Engineer: The target is the sulfur carrier protein ThiS from Bacillota.

Target sequence: MLKVNGKDRMFTAGKTVMDLLREMKYPAERVAVERNGDIVPKRCFSEVCLEDGDTIEVVSFVGGG

Starting binder sequence: PSARERREREMAREVRKIAREFRRLRRQGKAPETYDQAEIGINLDDDNFVIYDRLMAKLKNTTDESIRIAVLAAFRWLAGQLGVQ

In silico complex, binder last:
């Protein structure tokens, strides 16, 4: 299980942070992500693999213009 | 390093310091998960230096705690763009 913004979510081996954002329908350029207390740089979203027991915090920005 | 690279490193160092406050607020349950760019007065499609300057001005001038929290959240977003931890 993952914990994403305090809620349990199914863990699937082999998925990255980018994969999680796509499942949640977050545009990657509009979010900030922290994994286990560490900021995940945007350039690393496709490289950082989720692990069972991870705690993920996602904050999102809407609007614009 | 170029002048732009030096400016970017200086910005990243300051952004990293400011973004740490937002982490504390999130852990304490004091900060929302979603923020409106218009309420903060930024556009995340702008150049990072433009976003940084706007956020710094807003941080200095706001007395509204909810706006301050939103500005800190945007600094955390910017930290991710700049590749800082």
């Amino acid at each position: 299980m993952l914990k994403v913004n305090g809620k349990d979510r199914m863990f699937t081996a082999g998925k990255t942070v980018m994969d999680l954002l796509r499942e949640m329908k977050y545009p990657a350029e509009r979010v900030a992500v922290e994994r286990n207390g560490d900021i995940v740089p945007k350039r690393c979203f496709s490289e950082v693999c989720l692990e069972d027991g991870d705690t993920i915090e996602v904050v999102s920005f809407v609007g614009g213009g | 390093p170029s002048a732009r690279e030096r400016r970017e490193r200086e910005m990243a160092r300051e952004v990293r310091k400011i973004a740490r406050e937002f982490r504390r607020l999130r852990r304490q349950g004091k900060a929302p998960e979603t923020y409106d760019q218009a309420e903060i007065g930024i556009n995340l499609d702008d150049d990072n230096f433009v976003i940084y300057d706007r956020l710094m001005a807003k941080l200095k001038n706001t007395t509204d705690e909810s706006i301050r929290i939103a500005v800190l959240a945007a600094f955390r977003w910017l930290a991710g763009q700049l590749g800082v931890q």

Analyst: All structures and binding outcomes here are computed predictions, not measurements.

Engineer: The first trial is p.Asp45Glu/p.Gln81Tyr. Binder Asp45 forms a salt bridge with target Arg30, and binder Gln81 grazes target Lys42. True or false: the variant and the start have about equal predicted binding?

Analyst: True, so the start remains the running best. Glutamate keeps the charge and the bridge, while tyrosine settles against target Lys42, with no evident net benefit.

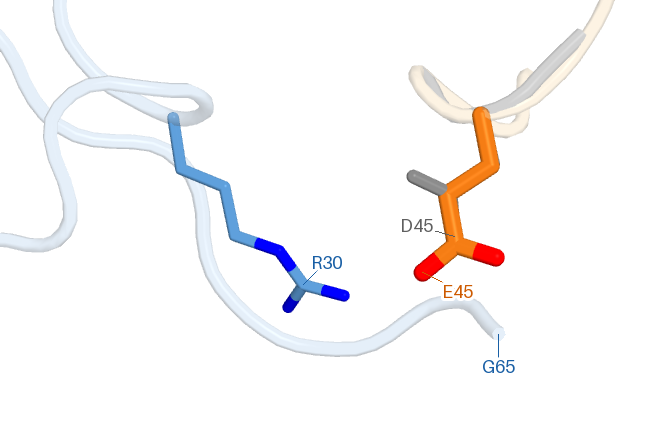
Binder p.Asp45Glu beside target Arg30 and Gly65, with the old side chain gray, the new one orange and target residues blue. In every panel, a dashed line is a polar contact in that particular model; a bond that most other predictions lack is treated as absent in the text.

Engineer: In the binder's third helix, Ala74 rests against target Phe61. Is predicted binding weaker or stronger with p.Ala74Trp?

Analyst: Much weaker. Tryptophan still meets target Phe61, but binder Ile40 loses that ring, and binder Arg23 loses its salt bridge to target Glu34. The added bulk probably forces the interface to shift.

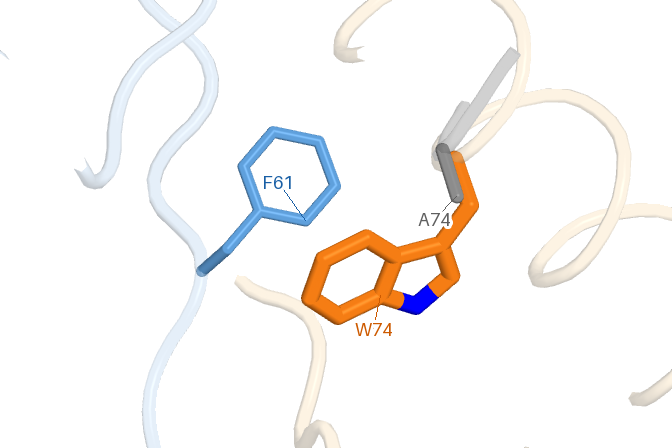
Binder p.Ala74Trp with target Phe61.

Engineer: Next, p.Ser66Glu/p.Ala74Gly changes that same alanine and a serine in its helix with no stable target contact. Predicted gain, loss or no change?

Analyst: Gain, and this becomes the running best. Glycine only brushes target Phe61, which now meets binder Gln37 instead of Ile40. Binder Arg76 and Gln85 gain contacts with target Ile39. Removing the methyl may let the helix settle, consistent with the tryptophan result, but the glutamate could also contribute.

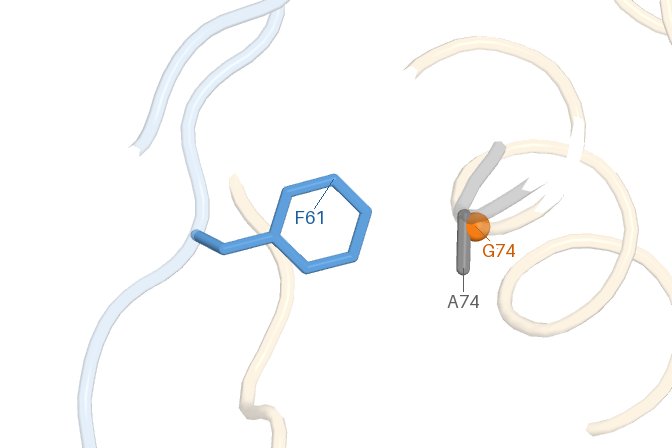
Binder p.Ala74Gly with target Phe61.

Engineer: Binder Tyr52, in the second helix, has no lasting target contact. My claim is that p.Tyr52Phe and the running best are predicted to bind about equally. True or false?

Analyst: True, so tyrosine stays. Phenylalanine does not engage the target either, suggesting that the hydroxyl matters little for binding.

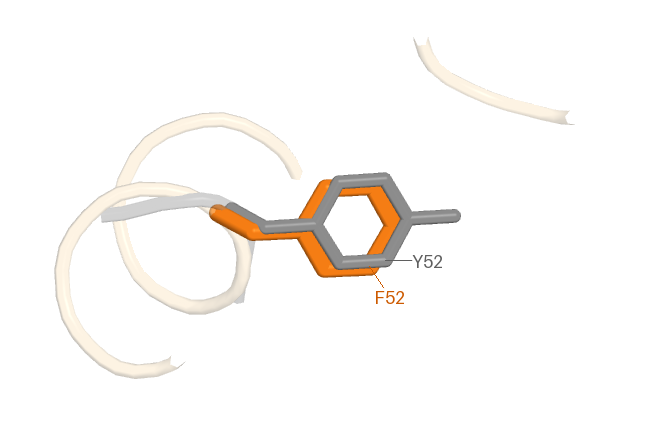
Binder p.Tyr52Phe, with no target residue near enough to draw.

Engineer: On the binder's strand, Thr34 hydrogen-bonds to target Ser60 and lies against Val62, while binder Asp45 pairs with target Arg30. Is modelled binding weaker or stronger with p.Thr34Asn/p.Asp45Ser?

Analyst: Far weaker. Asparagine keeps the bond to target Ser60 but leaves Val62, and neutral serine cannot form the salt bridge. Losing that charge pair is a plausible cause, though neither edit is isolated.

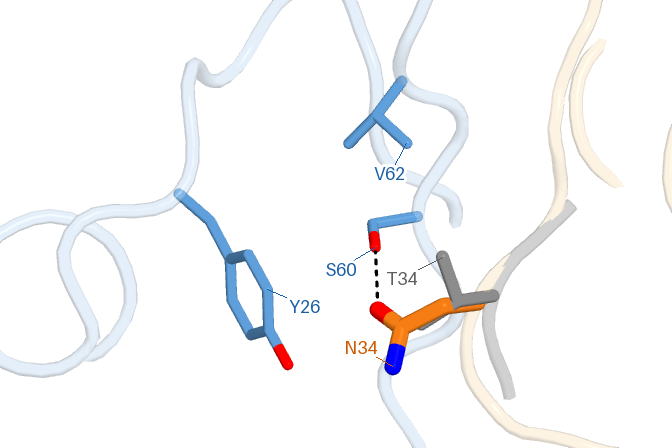
Binder p.Thr34Asn with target Tyr26, Ser60 and Val62.

Engineer: Phe22, in the binder's first helix, contacts target Val59. Gly80, in its third, shares a backbone hydrogen bond with target Lys42. Computed gain, loss or no change from p.Phe22Leu/p.Gly80Met?

Analyst: A large loss. Leucine lets go of target Val59, while methionine spreads across target Ala32, Val33, Glu34, Ile39, Glu57 and Val59. Other contacts rearrange, so methionine may be wedging the helix out of place, although the missing aromatic ring could matter too.

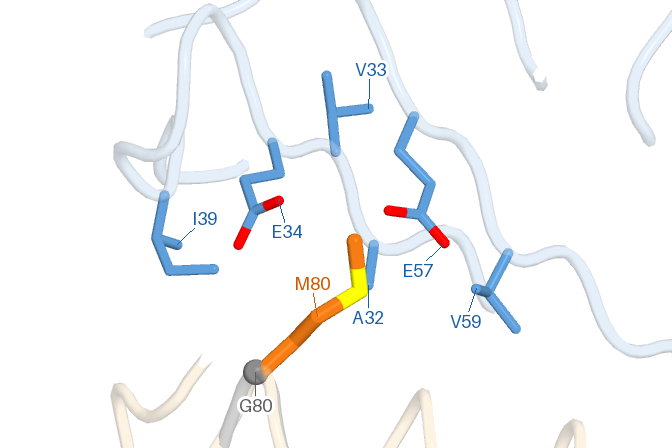
Binder p.Gly80Met, with the old binder laid onto the new pose, among target Ala32, Val33, Glu34, Ile39, Glu57 and Val59.

Engineer: Neither Ile18 in the binder's first helix nor Glu39 in a binder loop holds a target contact. True or false: p.Ile18Tyr/p.Glu39Lys roughly matches the running best in predicted binding?

Analyst: False; it is predicted to bind better, and both edits carry forward. Neither new residue makes a steady contact, so the contacts leave this gain unexplained.

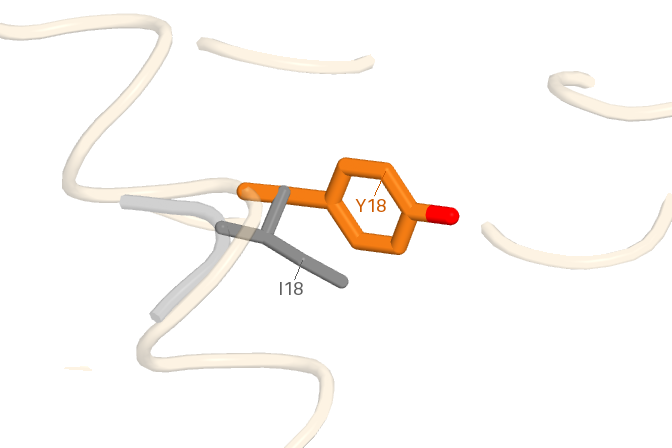
Binder p.Ile18Tyr, with no target residue close enough to show.

Engineer: Binder Glu33 touches target Asn5 and pairs backbones with Ser60, while binder Thr34 contacts target Ser60 and Val62. Is binding expected to be weaker or stronger with p.Glu33His/p.Thr34Tyr?

Analyst: Neither, so the running best stands. Histidine preserves the glutamate's contacts. Tyrosine leans on target Ser60, giving up the hydrogen bond and the Val62 contact. Threonine therefore seems replaceable, which casts more suspicion on p.Asp45Ser in the earlier pair.

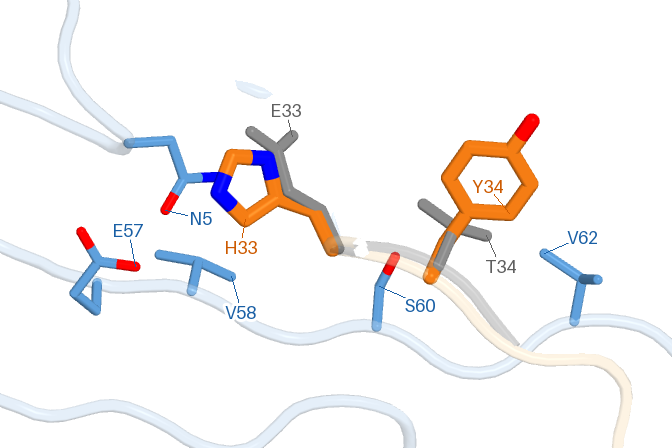
Binder p.Glu33His/p.Thr34Tyr with target Asn5, Glu57, Val58, Ser60 and Val62.

Engineer: Binder Arg26, in the first helix, forms a salt bridge with target Glu57. Binder Leu44, in a loop, sits against target Arg30 and Phe61. Predicted gain, loss or no change from p.Arg26Asp/p.Leu44Ile?

Analyst: A large loss, with no reliable bound arrangement. Aspartate would put a negative charge near target Glu57, making repulsion plausible, but isoleucine's different branching may also fit poorly.

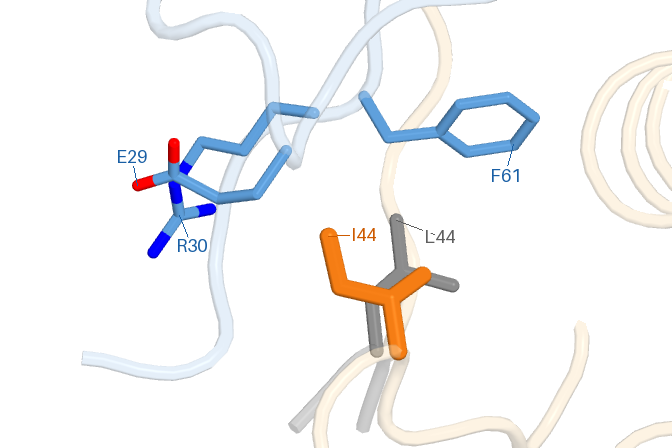
Binder p.Leu44Ile with target Glu29, Arg30 and Phe61.

Engineer: Binder Arg76, in the third helix, has a salt bridge to target Glu34, lies against Ala32 and Ile39, and bonds to the Val33 backbone. Binder Gly80 bonds to the backbone of target Lys42. True or false: p.Arg76Tyr/p.Gly80Glu leaves predicted binding about equal?

Analyst: False; it is predicted to bind far worse. Tyrosine contacts target Ala32 and Val59 and offers Glu34 a hydrogen bond in place of the bridge. Glutamate presses against target Ala32, Ile39 and Pro41 while bonding to the Lys42 backbone. Lost charge pairing, crowding or both could be responsible.

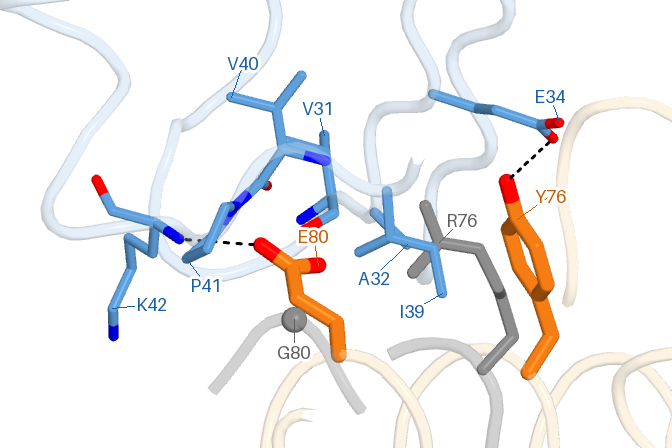
Binder p.Arg76Tyr/p.Gly80Glu with target Val31, Ala32, Glu34, Ile39, Val40, Pro41 and Lys42.

Engineer: Binder Ala73, also in the third helix, touches target Phe61. Weaker or stronger in the prediction with p.Ala73Ile?

Analyst: Much weaker, and the binder cannot be placed with confidence. A space that suits a methyl group probably cannot take a large, branched side chain.

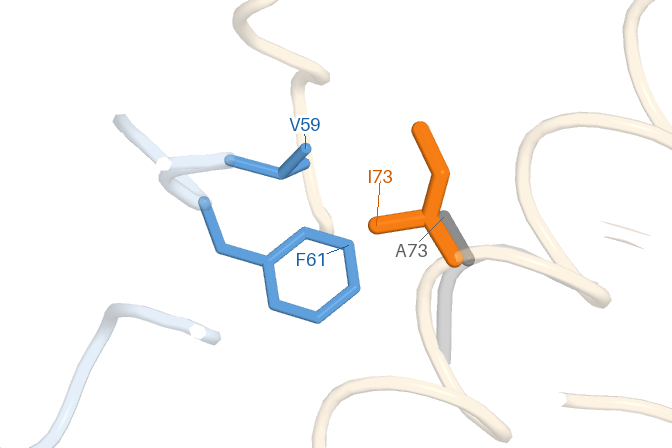
Binder p.Ala73Ile with target Val59 and Phe61.

Engineer: Binder Arg27, in the first helix, just reaches target Gly37. Computed gain, loss or no change from p.Arg27Lys?

Analyst: No real change, so arginine stays. Lysine keeps the charge but has no stable target contact, suggesting that the glancing touch contributes little.

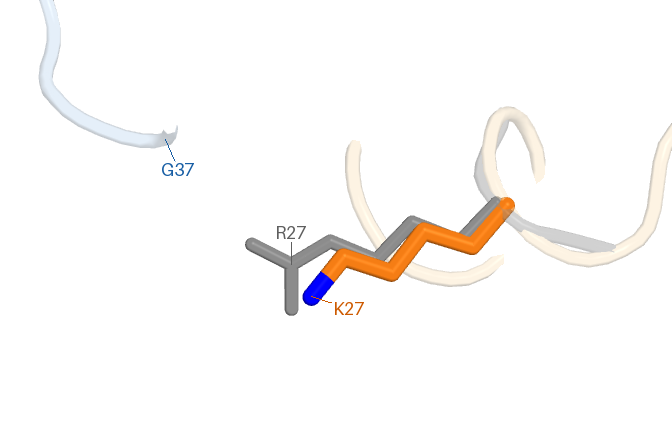
Binder p.Arg27Lys with target Gly37.

Engineer: Tyr35, on the binder's strand, lies against target Val59 and Phe61 and pairs backbones with Ser60 and Val62. Binder Val84 skims target Ile39. True or false: p.Tyr35Phe/p.Val84Leu is expected to bind about as well as the running best?

Analyst: True, and neither edit is kept. Phenylalanine retains the packing and backbone bonds, and leucine remains marginal. The ring and backbone appear to do the work without the hydroxyl.

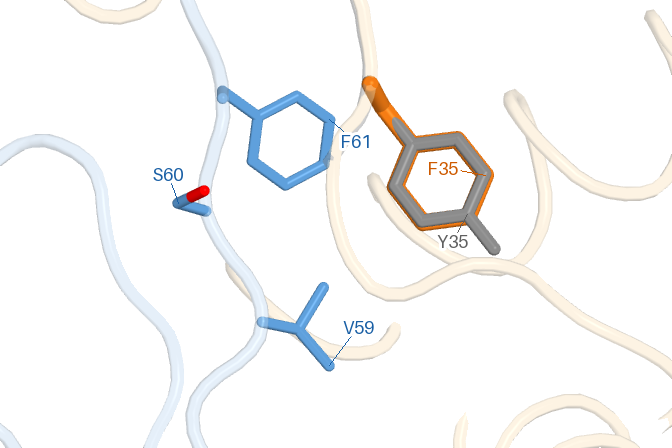
Binder p.Tyr35Phe with target Val59, Ser60 and Phe61.

Engineer: Binder Gly80 has its backbone bond to target Lys42, which binder Gln81 lightly touches. Is predicted binding weaker or stronger with p.Gly80Lys/p.Gln81Met?

Analyst: Far weaker, with no trustworthy pose. Methionine, glutamate and lysine at binder position 80 all accompany large losses despite their different charges. That points to a lack of room, though each comes with another edit.

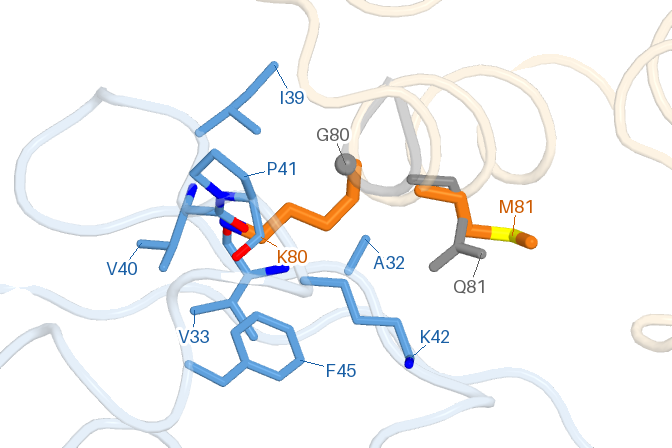
Binder p.Gly80Lys/p.Gln81Met laid onto the earlier design's pose, with target Ala32, Val33, Ile39, Val40, Pro41, Lys42 and Phe45.

Engineer: Binder Ala73 rests on target Phe61. Modelled gain, loss or no change from p.Ala73Val?

Analyst: A large loss. Valine still touches the ring, but binder Thr34 and Gln37 lose hydrogen bonds to target Ser60 and Gly63, respectively, and binder Tyr35 leaves target Val59. As with isoleucine, branched bulk seems not to fit, here disturbing the binder's strand.

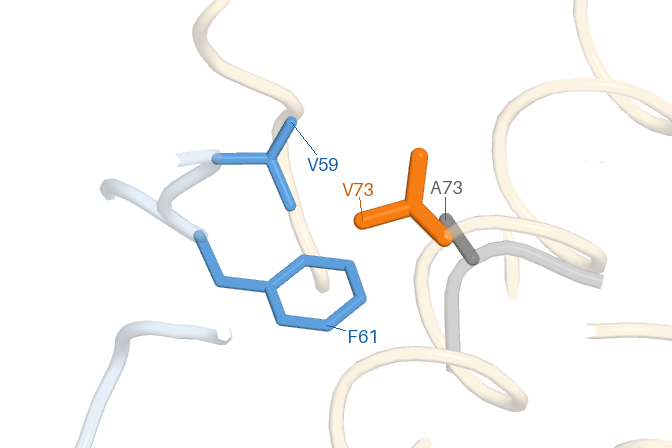
Binder p.Ala73Val with target Val59 and Phe61.

Engineer: Binder Ala19, in the first helix, makes no consistent target contact. True or false: p.Ala19Ser and the running best have about equal predicted binding?

Analyst: False; the variant is predicted to bind better and becomes the running best. Serine just grazes target Ile39, while binder Arg76 loses its contacts with target Ala32 and Val33. These changes offer no clear explanation.

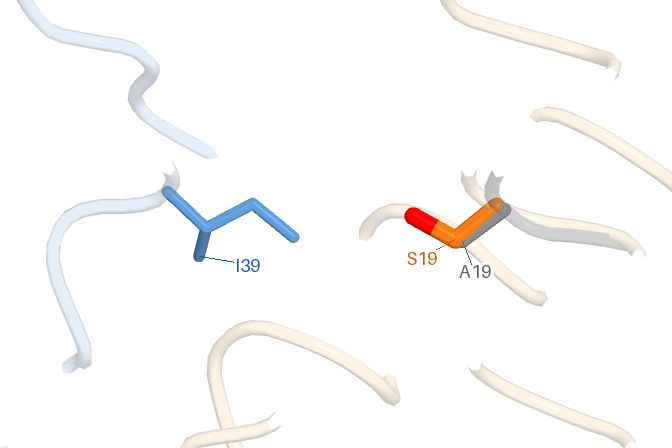
Binder p.Ala19Ser with target Ile39.

Engineer: Binder Glu33, just before the strand, touches target Asn5 and bonds to the Ser60 backbone. Is computed binding weaker or stronger with p.Glu33Gly?

Analyst: Neither, so glutamate stays. Glycine loses target Asn5 but keeps the backbone bond. Together with the histidine variant, this suggests that the side chain matters little here.

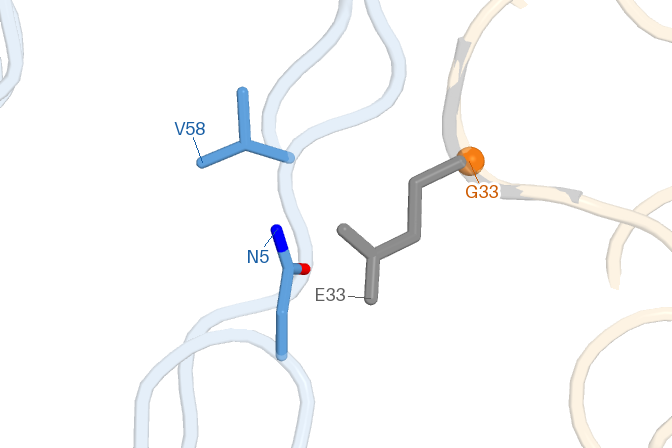
Binder p.Glu33Gly with target Asn5 and Val58.

Engineer: Binder Arg27 now brushes target Glu34 and Gly37. Predicted gain, loss or no change from p.Arg27Gln?

Analyst: Essentially no change, and the edit is dropped. Glutamine has no lasting target contact, so even the positive charge seems dispensable at this position.

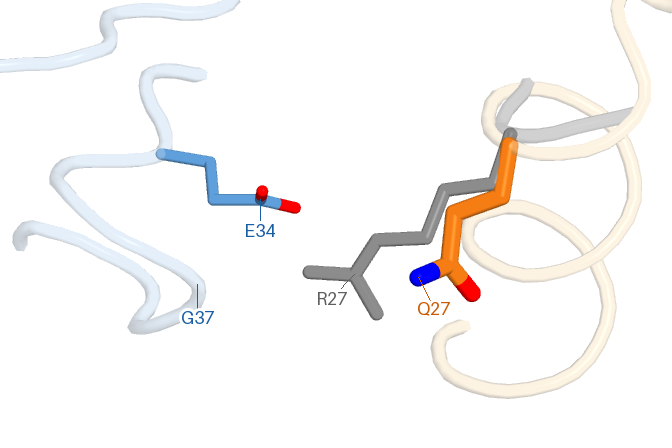
Binder p.Arg27Gln with target Glu34 and Gly37.

Engineer: Binder Phe22 sits against target Val59, and binder Gln81 skims target Lys42. True or false: p.Phe22His/p.Gln81Thr is predicted to bind about as well as the running best?

Analyst: False; predicted binding is worse. Both contacts persist, but polar histidine is probably a poorer partner for valine. With the leucine variant, this hints at a preference for a large nonpolar ring, though neither trial isolates the position.

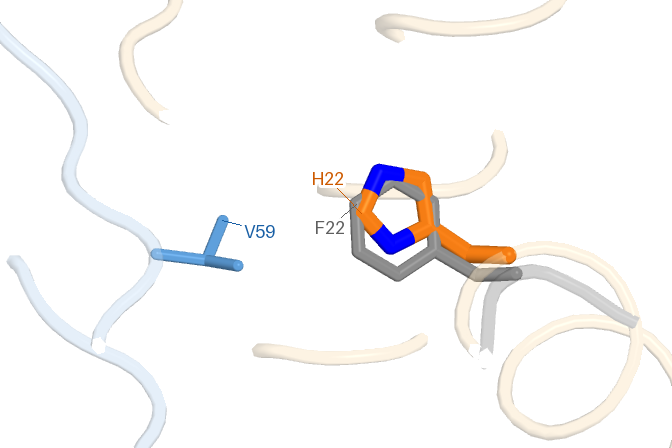
Binder p.Phe22His with target Val59.

Engineer: Which design is best overall?

Analyst: The one carrying p.Ile18Tyr/p.Ala19Ser/p.Glu39Lys/p.Ser66Glu/p.Ala74Gly. It is predicted to bind far better than the start, with a confidently modelled interface.

Final sequence: PSARERREREMAREVRKYSREFRRLRRQGKAPETYDQAKIGINLDDDNFVIYDRLMAKLKNTTDEEIRIAVLAGFRWLAGQLGVQ

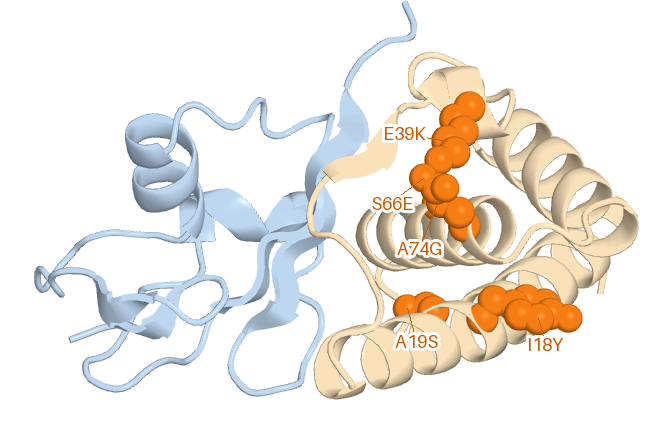
The whole final complex, with the target pale blue, the binder pale orange and side chains that differ from the start as orange spheres.

Engineer: What does this target want from a binder?

Analyst: The predictions favor backbone pairing with target Ser60 and Val62, supplied by binder Glu33, Tyr35 and Gln37, and close packing around target Phe61, supplied by binder Tyr35, Gln37, Leu44, Ala73 and Trp77. Binder position 35 accepts tyrosine or phenylalanine, and position 22 appears to prefer phenylalanine against target Val59.

Around that core, they favor complementary charges: binder Arg26 with target Glu57, binder Arg76 with target Glu34, and aspartate or glutamate at binder position 45 with target Arg30. Removing or reversing any of these charges accompanies a large predicted loss, always alongside another edit. Binder positions 27, 33 and 52 look more tolerant.

The predictions also favor small residues where the binder's third helix meets the target: alanine at 73, glycine or alanine at 74, and probably glycine at 80. Bulk there is best avoided, even when it adds contacts. Serine at binder position 19 and the binder's Tyr18 and Lys39 pair are favored too, for reasons the contacts do not reveal.